# Designing a nanobody against an SMI1/KNR4 family protein

The target is an SMI1/KNR4 family protein from Pseudomonadota, and the sequence used here may be just one domain of it.

Target sequence: MEGGRDGQFWCKGARNAAQTPRFHHRKPGMTKPYLYDASILPKDFTLPKSYVELALSQNQPDLSPWELLFLDVPRSSSYYGAMLQRYPDKPLVPFAIANDESGLFNDGYVVLACFDGNDKSGNPTIYYHDYGSDQHVHWSDRYCIPNFDEWLRVEGEESARYKASRAEDDSI

The binder is a nanobody (VHH) of 114 residues. Numbering runs sequentially along each chain and follows no antibody scheme.

Starting nanobody: QVQLVESGGGLVQAEGSLRLSCLVSGDTSNPFFQGWYRQAPGKQREFVARINRFGMLVYADSVRGRFTISKDNSKKTLYLQMGSLQPEDTAVYYCRLYDLGDYWGQGTQVTVSS

Predicted structure:
Amino acid sequence: MEGGRDGQFWCKGARNAAQTPRFHHRKPGMTKPYLYDASILPKDFTLPKSYVELALSQNQPDLSPWELLFLDVPRSSSYYGAMLQRYPDKPLVPFAIANDESGLFNDGYVVLACFDGNDKSGNPTIYYHDYGSDQHVHWSDRYCIPNFDEWLRVEGEESARYKASRAEDDSI
Amino acid sequence: QVQLVESGGGLVQAEGSLRLSCLVSGDTSNPFFQGWYRQAPGKQREFVARINRFGMLVYADSVRGRFTISKDNSKKTLYLQMGSLQPEDTAVYYCRLYDLGDYWGQGTQVTVSS
Repeated sequence: MEGGRDGQFWCKGARNAAQTPRFHHRKPGMTKPYLYDASILPKDFTLPKSYVELALSQNQPDLSPWELLFLDVPRSSSYYGAMLQRYPDKPLVPFAIANDESGLFNDGYVVLACFDGNDKSGNPTIYYHDYGSDQHVHWSDRYCIPNFDEWLRVEGEESARYKASRAEDDSI
Repeated sequence: QVQLVESGGGLVQAEGSLRLSCLVSGDTSNPFFQGWYRQAPGKQREFVARINRFGMLVYADSVRGRFTISKDNSKKTLYLQMGSLQPEDTAVYYCRLYDLGDYWGQGTQVTVSS
């Protein structure tokens, strides 16, 4: 019996009980976000407006363990190059990374959240890349989030659960 | 609050197959990850396979290509399909789930005879 999939193509949504991530001010010394050079982005691909607005905002969400990549030029460029090599027919454009050394969020493996570079709508679907996984599953069967606003809502909730779990572990 | 019950273990000849099941009960709507571990007599518990909330799979090198982890959310069940079994796979197999807590099942014995 083949398993591990829902058997349907759809983007998985979050529960109704969404929570807004906590915000904190951008640290001094980080004046210009990296939003990729248009010449290296997939043809006709447009970053979501809400992502660009967030990158330019003074208030940044605390999405631990996720880190938004627009503040980190070397990592943005490196991970984008890696995704182009890994998925040449479906360029993924990374925008967040979770590297949780505690192991609670993703069993110690790095995971990227990426925009689908083939989605030209200006509000692209989001896929994940897990560095521990060697998946050969067709894209229609992969877990995805419909757009960046939903990603913020869903992963904000997951971040809150992660932080709650960390607080319990630290209180021993 | 969350309970994990493994089943499907037993005695099987080398090169045979088994399918383990782990029924999850309780409030676990979106676990961070779920997986299988095993412990042979006199050895430390070792990782076998896991699936995370994104549906992405990781296997230990010793089982890659022979074992398949999967889940059925409608049945709240995690599976381990084990093929090409060898005597070295003999162990108690444990289901694990992490979701606002680290939960383990009681284990199910798998014995592979030569």

The site on the target includes a loop from G103 to Y109, strand residues V111 and Y128 to D130, nearby loop residues such as G132, S133 and Y143, and a helical surface bearing E155, E158, R161, Y162 and S165. The nanobody meets it with all three of its CDR loops.

All structures and effects described here come from computation, and none was measured in an experiment. Each variant is built on the current lead, the best design up to that point, and compared with it.

## 1. F33Y

What happens when the binder's F33, in CDR1, gains a hydroxyl group through F33Y?

Result: Predicted affinity decreases, and the starting design remains the current lead. F33 rests against the target's D107. Y33 keeps that contact, touches L104 and forms a hydrogen bond to the backbone of G103. Elsewhere, the binder's M56 leaves the target's Y128 and meets S133. That rearrangement may offset the new hydrogen bond, but the contacts do not clearly explain the decrease.

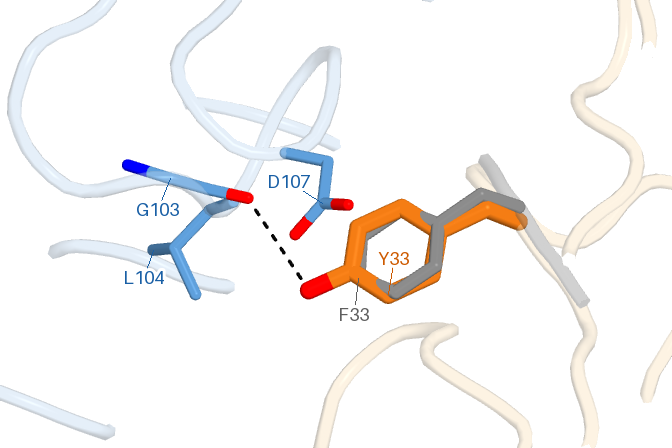
F33Y beside target residues G103, L104 and D107, with the old side chain in gray, the new one in orange and the target's residues in blue. Each close-up shows one of several predicted models, with close polar atoms joined by dashes; the text follows the consensus of the predictions, so the two can differ.

## 2. S29G+F54R

How does the binder respond to S29G+F54R, which removes a small CDR1 side chain and puts a positive charge in CDR2?

Result: There is a large decrease in predicted affinity, and the variant cannot be placed reliably on the target. In the current lead, S29 has no steady contact, whereas F54 lies against the target's V111, Y128 and Y143. Putting a charge on that hydrophobic patch is a plausible cause, though glycine could also loosen CDR1, and the two effects cannot be separated.

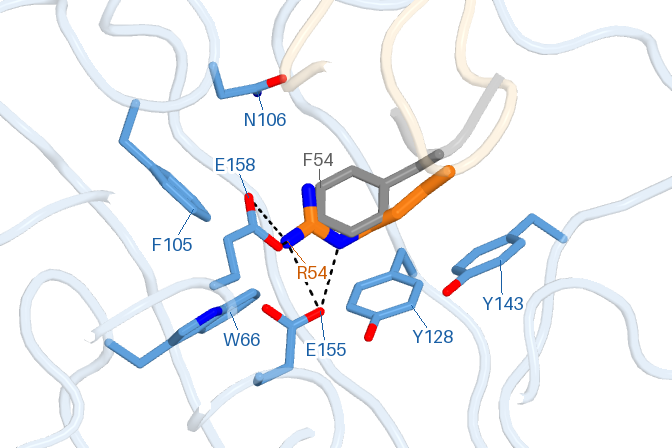
F54R with target residues including W66, Y128, Y143 and E155.

## 3. F54I+L57P

What follows from F54I+L57P, which places a branched aliphatic side chain and a proline in CDR2?

Result: Predicted affinity decreases sharply. I54 still touches the target's Y128 and Y143 but no longer reaches V111. P57 preserves the backbone hydrogen bond that L57 makes to the target's S133, while the neighboring binder residue V58 loses contact with Y109. Isoleucine may fill the patch less well than a flat ring, or proline may strain the loop. Either mutation could be responsible.

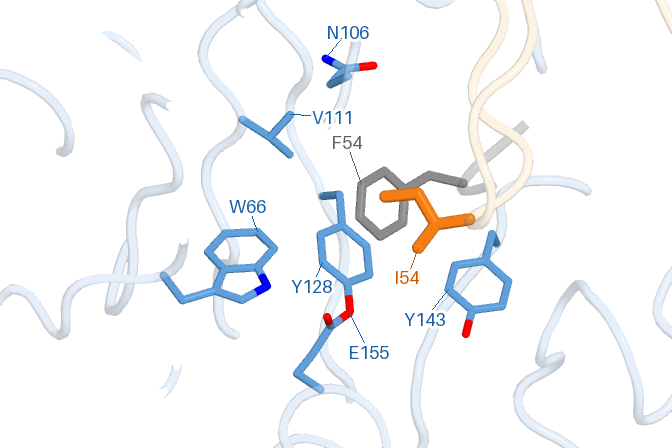
F54I with target residues including V111, Y128 and Y143.

## 4. F54D

What is the effect of F54D, which swaps the same CDR2 ring for a short acidic side chain?

Result: The decrease in predicted affinity is large, and the model finds no dependable binding position. This time the change at position 54 stands alone. Aspartate probably cannot cover the target's V111, Y128 and Y143 as phenylalanine does, and burying its charge would be costly. Every replacement tried here fits the idea that this patch favors a large hydrophobic ring.

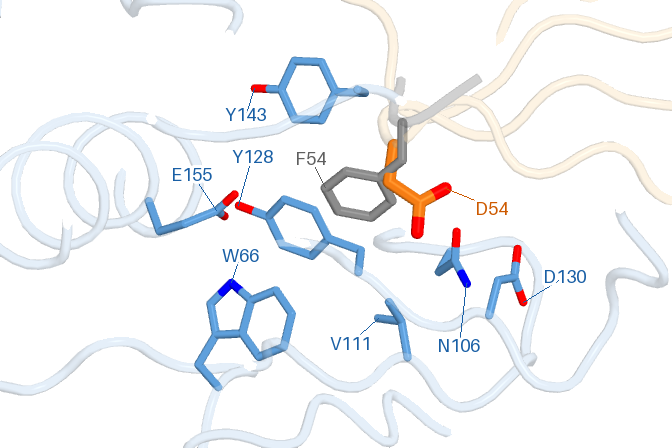
F54D, with the variant laid onto the earlier design's pose, among target residues including V111, Y128, D130 and Y143.

## 5. R53F

What does R53F do, exchanging a positive CDR2 residue for an aromatic one?

Result: Predicted affinity decreases steeply, with no trustworthy arrangement of the complex. R53 forms a salt bridge with the target's E155 and lies along F105 and E158. Phenylalanine could in principle sit against F105, but it cannot pair with an acid. The positive charge therefore seems important on this side of the site.

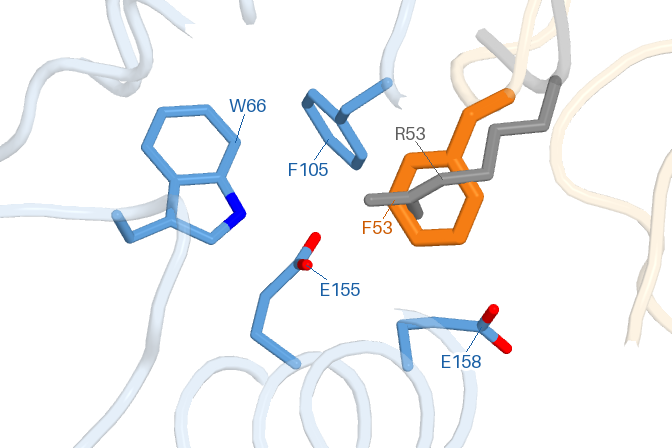
R53F with target residues W66, F105, E155 and E158.

## 6. M56K

How does M56K, a change from a neutral CDR2 side chain to a positive one of similar length, affect the design?

Result: This variant shows a large decrease in predicted affinity, and its placement on the target is uncertain. M56 lies against the target's Y128, H129 and D130. Lysine might seem a natural partner for D130, but that acid already engages the binder's R50 and N52. Another charge may crowd this network while giving up methionine's nonpolar contact.

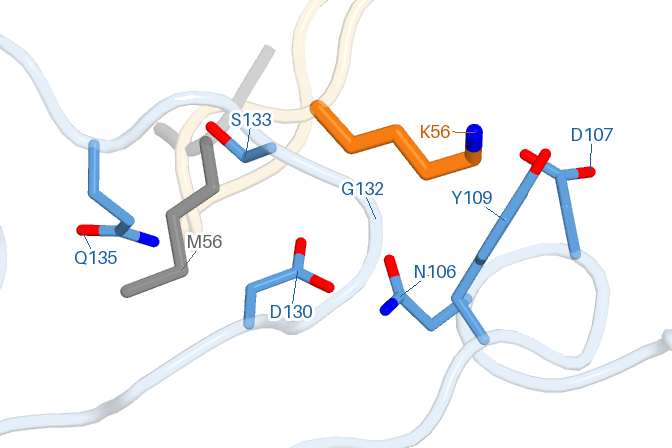
M56K with target residues including D107, D130, G132 and S133.

## 7. V58R

What happens with V58R, which replaces a small hydrophobic CDR2 residue with a long, positive one?

Result: Predicted affinity increases, and the V58R variant becomes the current lead. V58 touches the target's Y109 and G132. R58 retains those contacts and also reaches D107 to form a salt bridge. Arginine probably suits this spot because its long side chain can lie against the tyrosine while its tip pairs with the acid.

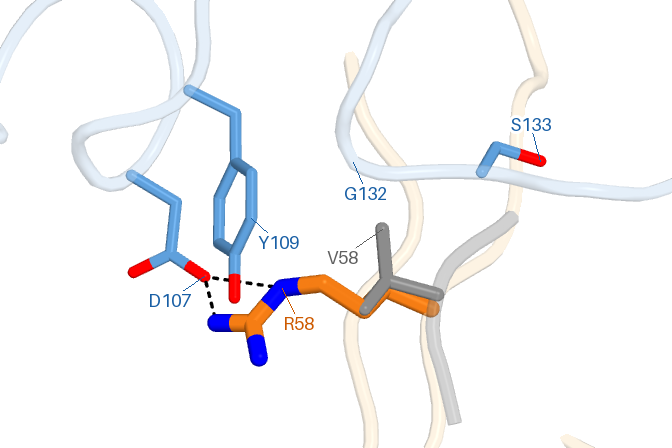
V58R with target residues D107, Y109, G132 and S133.

## 8. R58F

What comes of R58F, which puts an aromatic ring at that same binder position?

Result: Predicted affinity decreases greatly, and no binding geometry emerges with confidence. Phenylalanine cannot make the salt bridge from R58 to the target's D107. Lost charge is unlikely to be the whole story, since the starting design docks with a neutral valine here. The rigid ring may also fit poorly against the target's Y109 and G132.

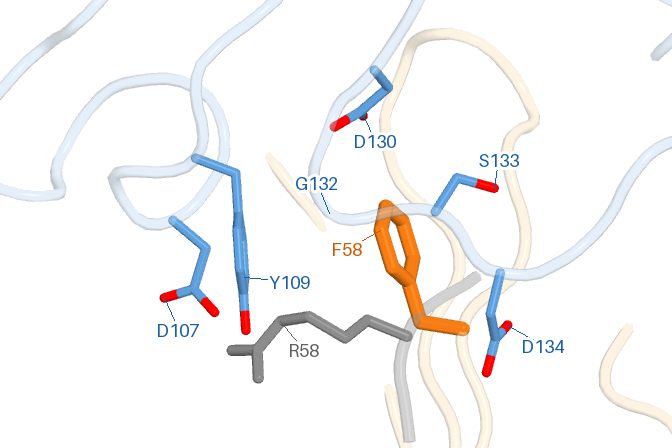
R58F with target residues including D107, Y109 and G132.

## 9. F32Y

What is the effect of adding a hydroxyl group to the binder's F32, in CDR1, with F32Y?

Result: Predicted affinity decreases. F32 nestles among the target's F105, R161 and Y162. Y32 stays against F105 and forms a hydrogen bond to the backbone of Y162, but loses the close packing with R161 and Y162. The binder's Y98 also gains a hydrogen bond to the target's S165. The snug fit of the plain ring appears to be worth more than these polar additions.

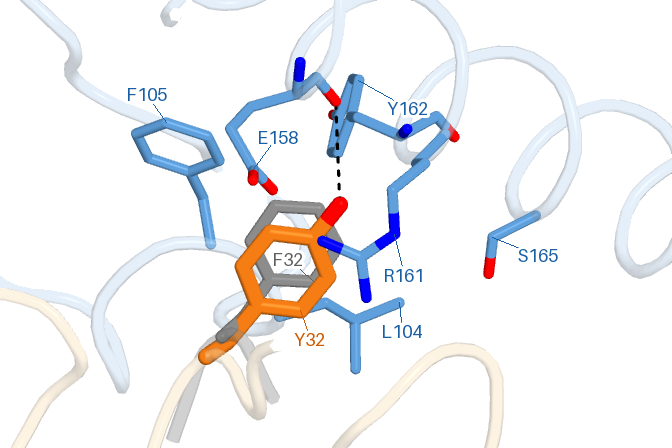
F32Y with target residues including F105, R161, Y162 and S165.

## 10. S29E

How does the design fare when S29E brings a negative charge into CDR1?

Result: Predicted affinity is essentially unchanged, so the current lead stays. In that lead, S29 makes a hydrogen bond to the target's R161, a contact that was not steady in the starting design. E29 gives it up and only grazes the target's R15. Position 29 seems to sit at the rim of the interface and contribute little with either side chain.

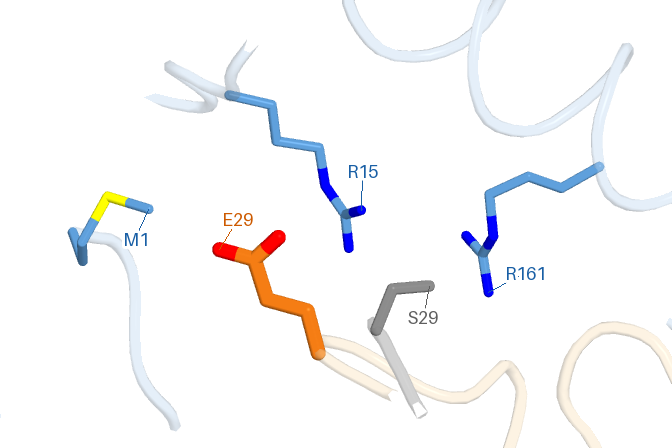
S29E with target residues M1, R15 and R161.

## 11. Y98I

What follows when Y98I replaces a CDR3 tyrosine with a smaller, aliphatic residue?

Result: Predicted affinity increases, and Y98I joins V58R in the current lead. Y98 touches the target's L104 and S165, while I98 touches only L104. Elsewhere, the binder's F33 gains contact with the target's N106. Isoleucine is a good hydrophobic match for leucine, and its smaller size may let the neighboring loops settle closer, although the contacts explain the gain only in part.

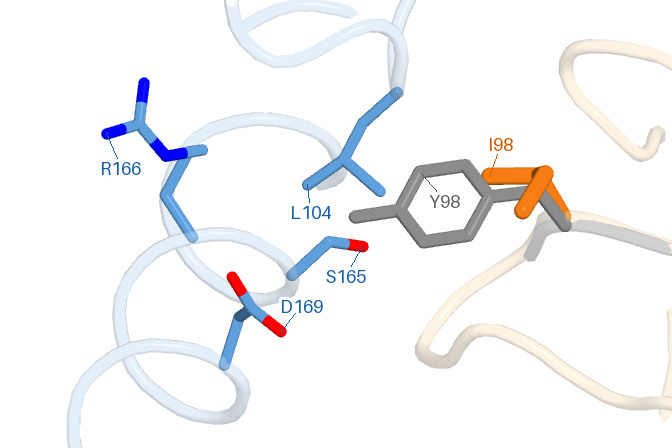
Y98I with target residues L104, S165, R166 and D169.

## 12. F33R+M56R

What does F33R+M56R do, placing an arginine in both CDR1 and CDR2?

Result: A large decrease in predicted affinity accompanies a different binding orientation. R33 abandons the target's N106 and D107, touches I172 and ends up near the like charge of R161. M56 in the current lead touches D130, whereas R56 forms a salt bridge with it, hydrogen-bonds to the backbone of G132 and lies against N106, D107, Y109 and G132.

These new contacts belong to a rearranged complex, so they are not simple additions to the old interface. Repulsion at position 33 may contribute, and M56K already suggests that position 56 tolerates positive charge poorly, but neither arginine is tested alone.

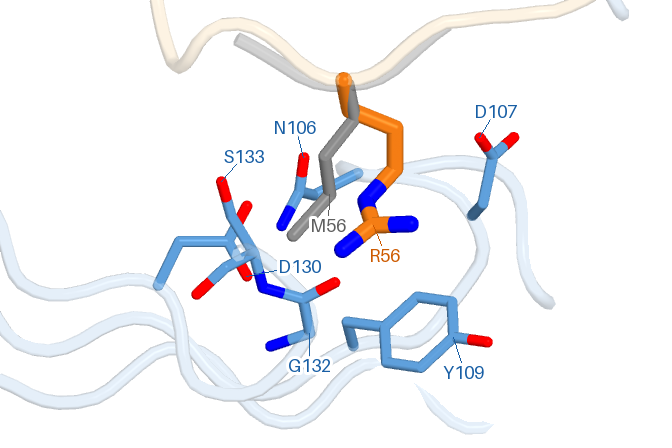
M56R, with the old binder laid onto the new pose, among target residues including N106, D107, Y109, D130 and G132.

## 13. F33Y+M56F

What happens when the same two binder positions receive aromatic residues, in F33Y+M56F?

Result: Predicted affinity increases, and both mutations enter the current lead. Y33 keeps the contacts of F33 with the target's N106 and D107, adds F105 and forms a hydrogen bond to the backbone of G103. Where M56 touches only D130, F56 spreads across Y128, D130, S133 and R142.

F33Y alone lowers predicted affinity in variant 1, where M56 loses touch with the target's Y128. The broader ring of F56 may make up for that weakness. However, M56F is never tested alone and the background now includes V58R+Y98I, so the credit goes to the pair.

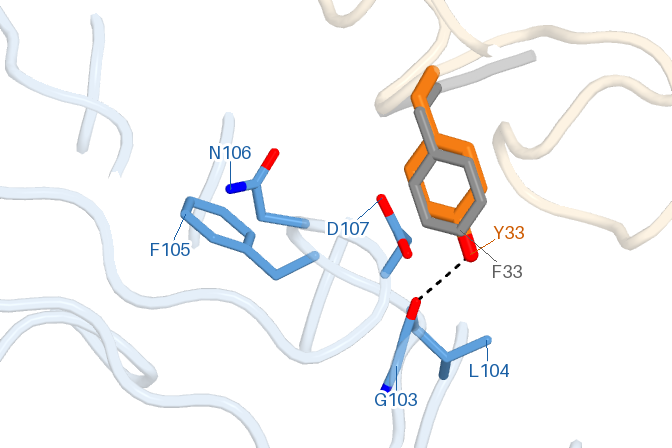
F33Y with target residues G103, L104, F105, N106 and D107.

## 14. Y33W

How does Y33W, which enlarges the ring at this CDR1 position, affect the design?

Result: Predicted affinity holds about level, and Y33 is retained. W33 hydrogen-bonds to the target's backbone at G103 and L104 and stays against N106 and D107, but loses the contact with F105. The binder's L100 also loses its backbone hydrogen bond to the target's S165. Gains and losses seem to cancel, suggesting that either aromatic hydrogen-bond donor can serve here.

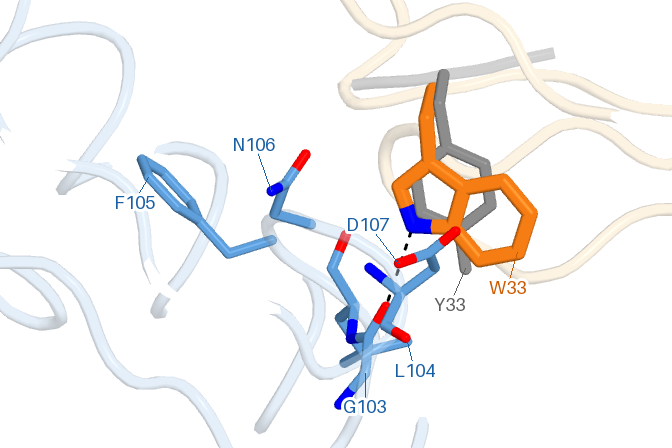
Y33W with target residues G103, L104, F105, N106 and D107.

## 15. R58K

What is the effect of R58K, which trades one positive CDR2 side chain for another?

Result: Predicted affinity decreases sharply, and the binder shifts on the target. K58 still touches the target's Y109 but loses the salt bridge to D107 and the contact with G132. The binder's F54 picks up the target's W66, while Y33 loses its hydrogen bond to G103 and its contacts with F105 and N106. Charge alone is evidently not enough, and arginine's longer reach and flat guanidinium group probably matter.

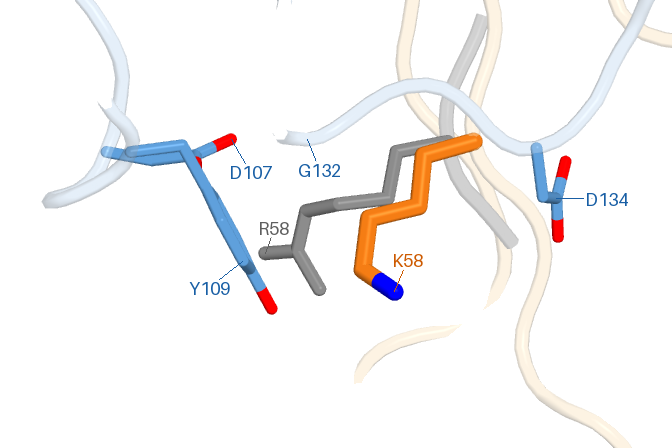
R58K with target residues D107, Y109, G132 and D134.

## The final design

The best design overall is variant 13, which carries F33Y+M56F+V58R+Y98I. It shows a large increase in predicted affinity over the starting nanobody, and its interface is modelled with confidence.

Final nanobody: QVQLVESGGGLVQAEGSLRLSCLVSGDTSNPFYQGWYRQAPGKQREFVARINRFGFLRYADSVRGRFTISKDNSKKTLYLQMGSLQPEDTAVYYCRLIDLGDYWGQGTQVTVSS

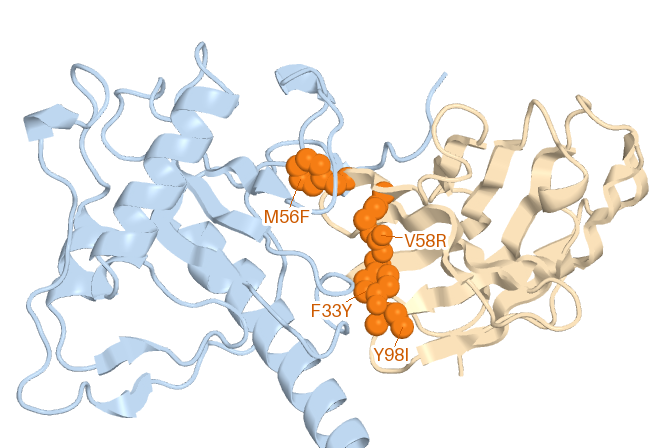
The whole final complex, with the target in pale blue, the binder in pale orange and the side chains that differ from the start as orange spheres.

## What does this target want from a binder?

The predictions favor an interface centered on CDR2, with arginines facing the target's acids and aromatic rings between them. The binder's R53 pairs with the target's E155 and E158, and R58 pairs with D107. F54 covers the hydrophobic patch of V111, Y128 and Y143, with F56 beside it against Y128 and R142. The binder's R50 and N52, never varied, engage the target's N106, D107 and D130, and the backbone of L57 bonds to S133.

In CDR1, the predictions favor phenylalanine at position 32, against the target's F105, R161 and Y162. With F56 present, position 33 accepts tyrosine or tryptophan, either of which bonds to the target's backbone at G103. In CDR3, isoleucine is preferred to tyrosine at position 98, next to the target's L104, while the unvaried D99 and L100 meet R161 and S165.

The changes to avoid are a charge at binder position 54, a positive residue at 56, phenylalanine at 53, and phenylalanine or lysine at 58. F54I+L57P and F33R+M56R are also disfavored as pairs. Across these variants, an extra hydrogen bond or salt bridge is predicted to help only when the surrounding fit is preserved.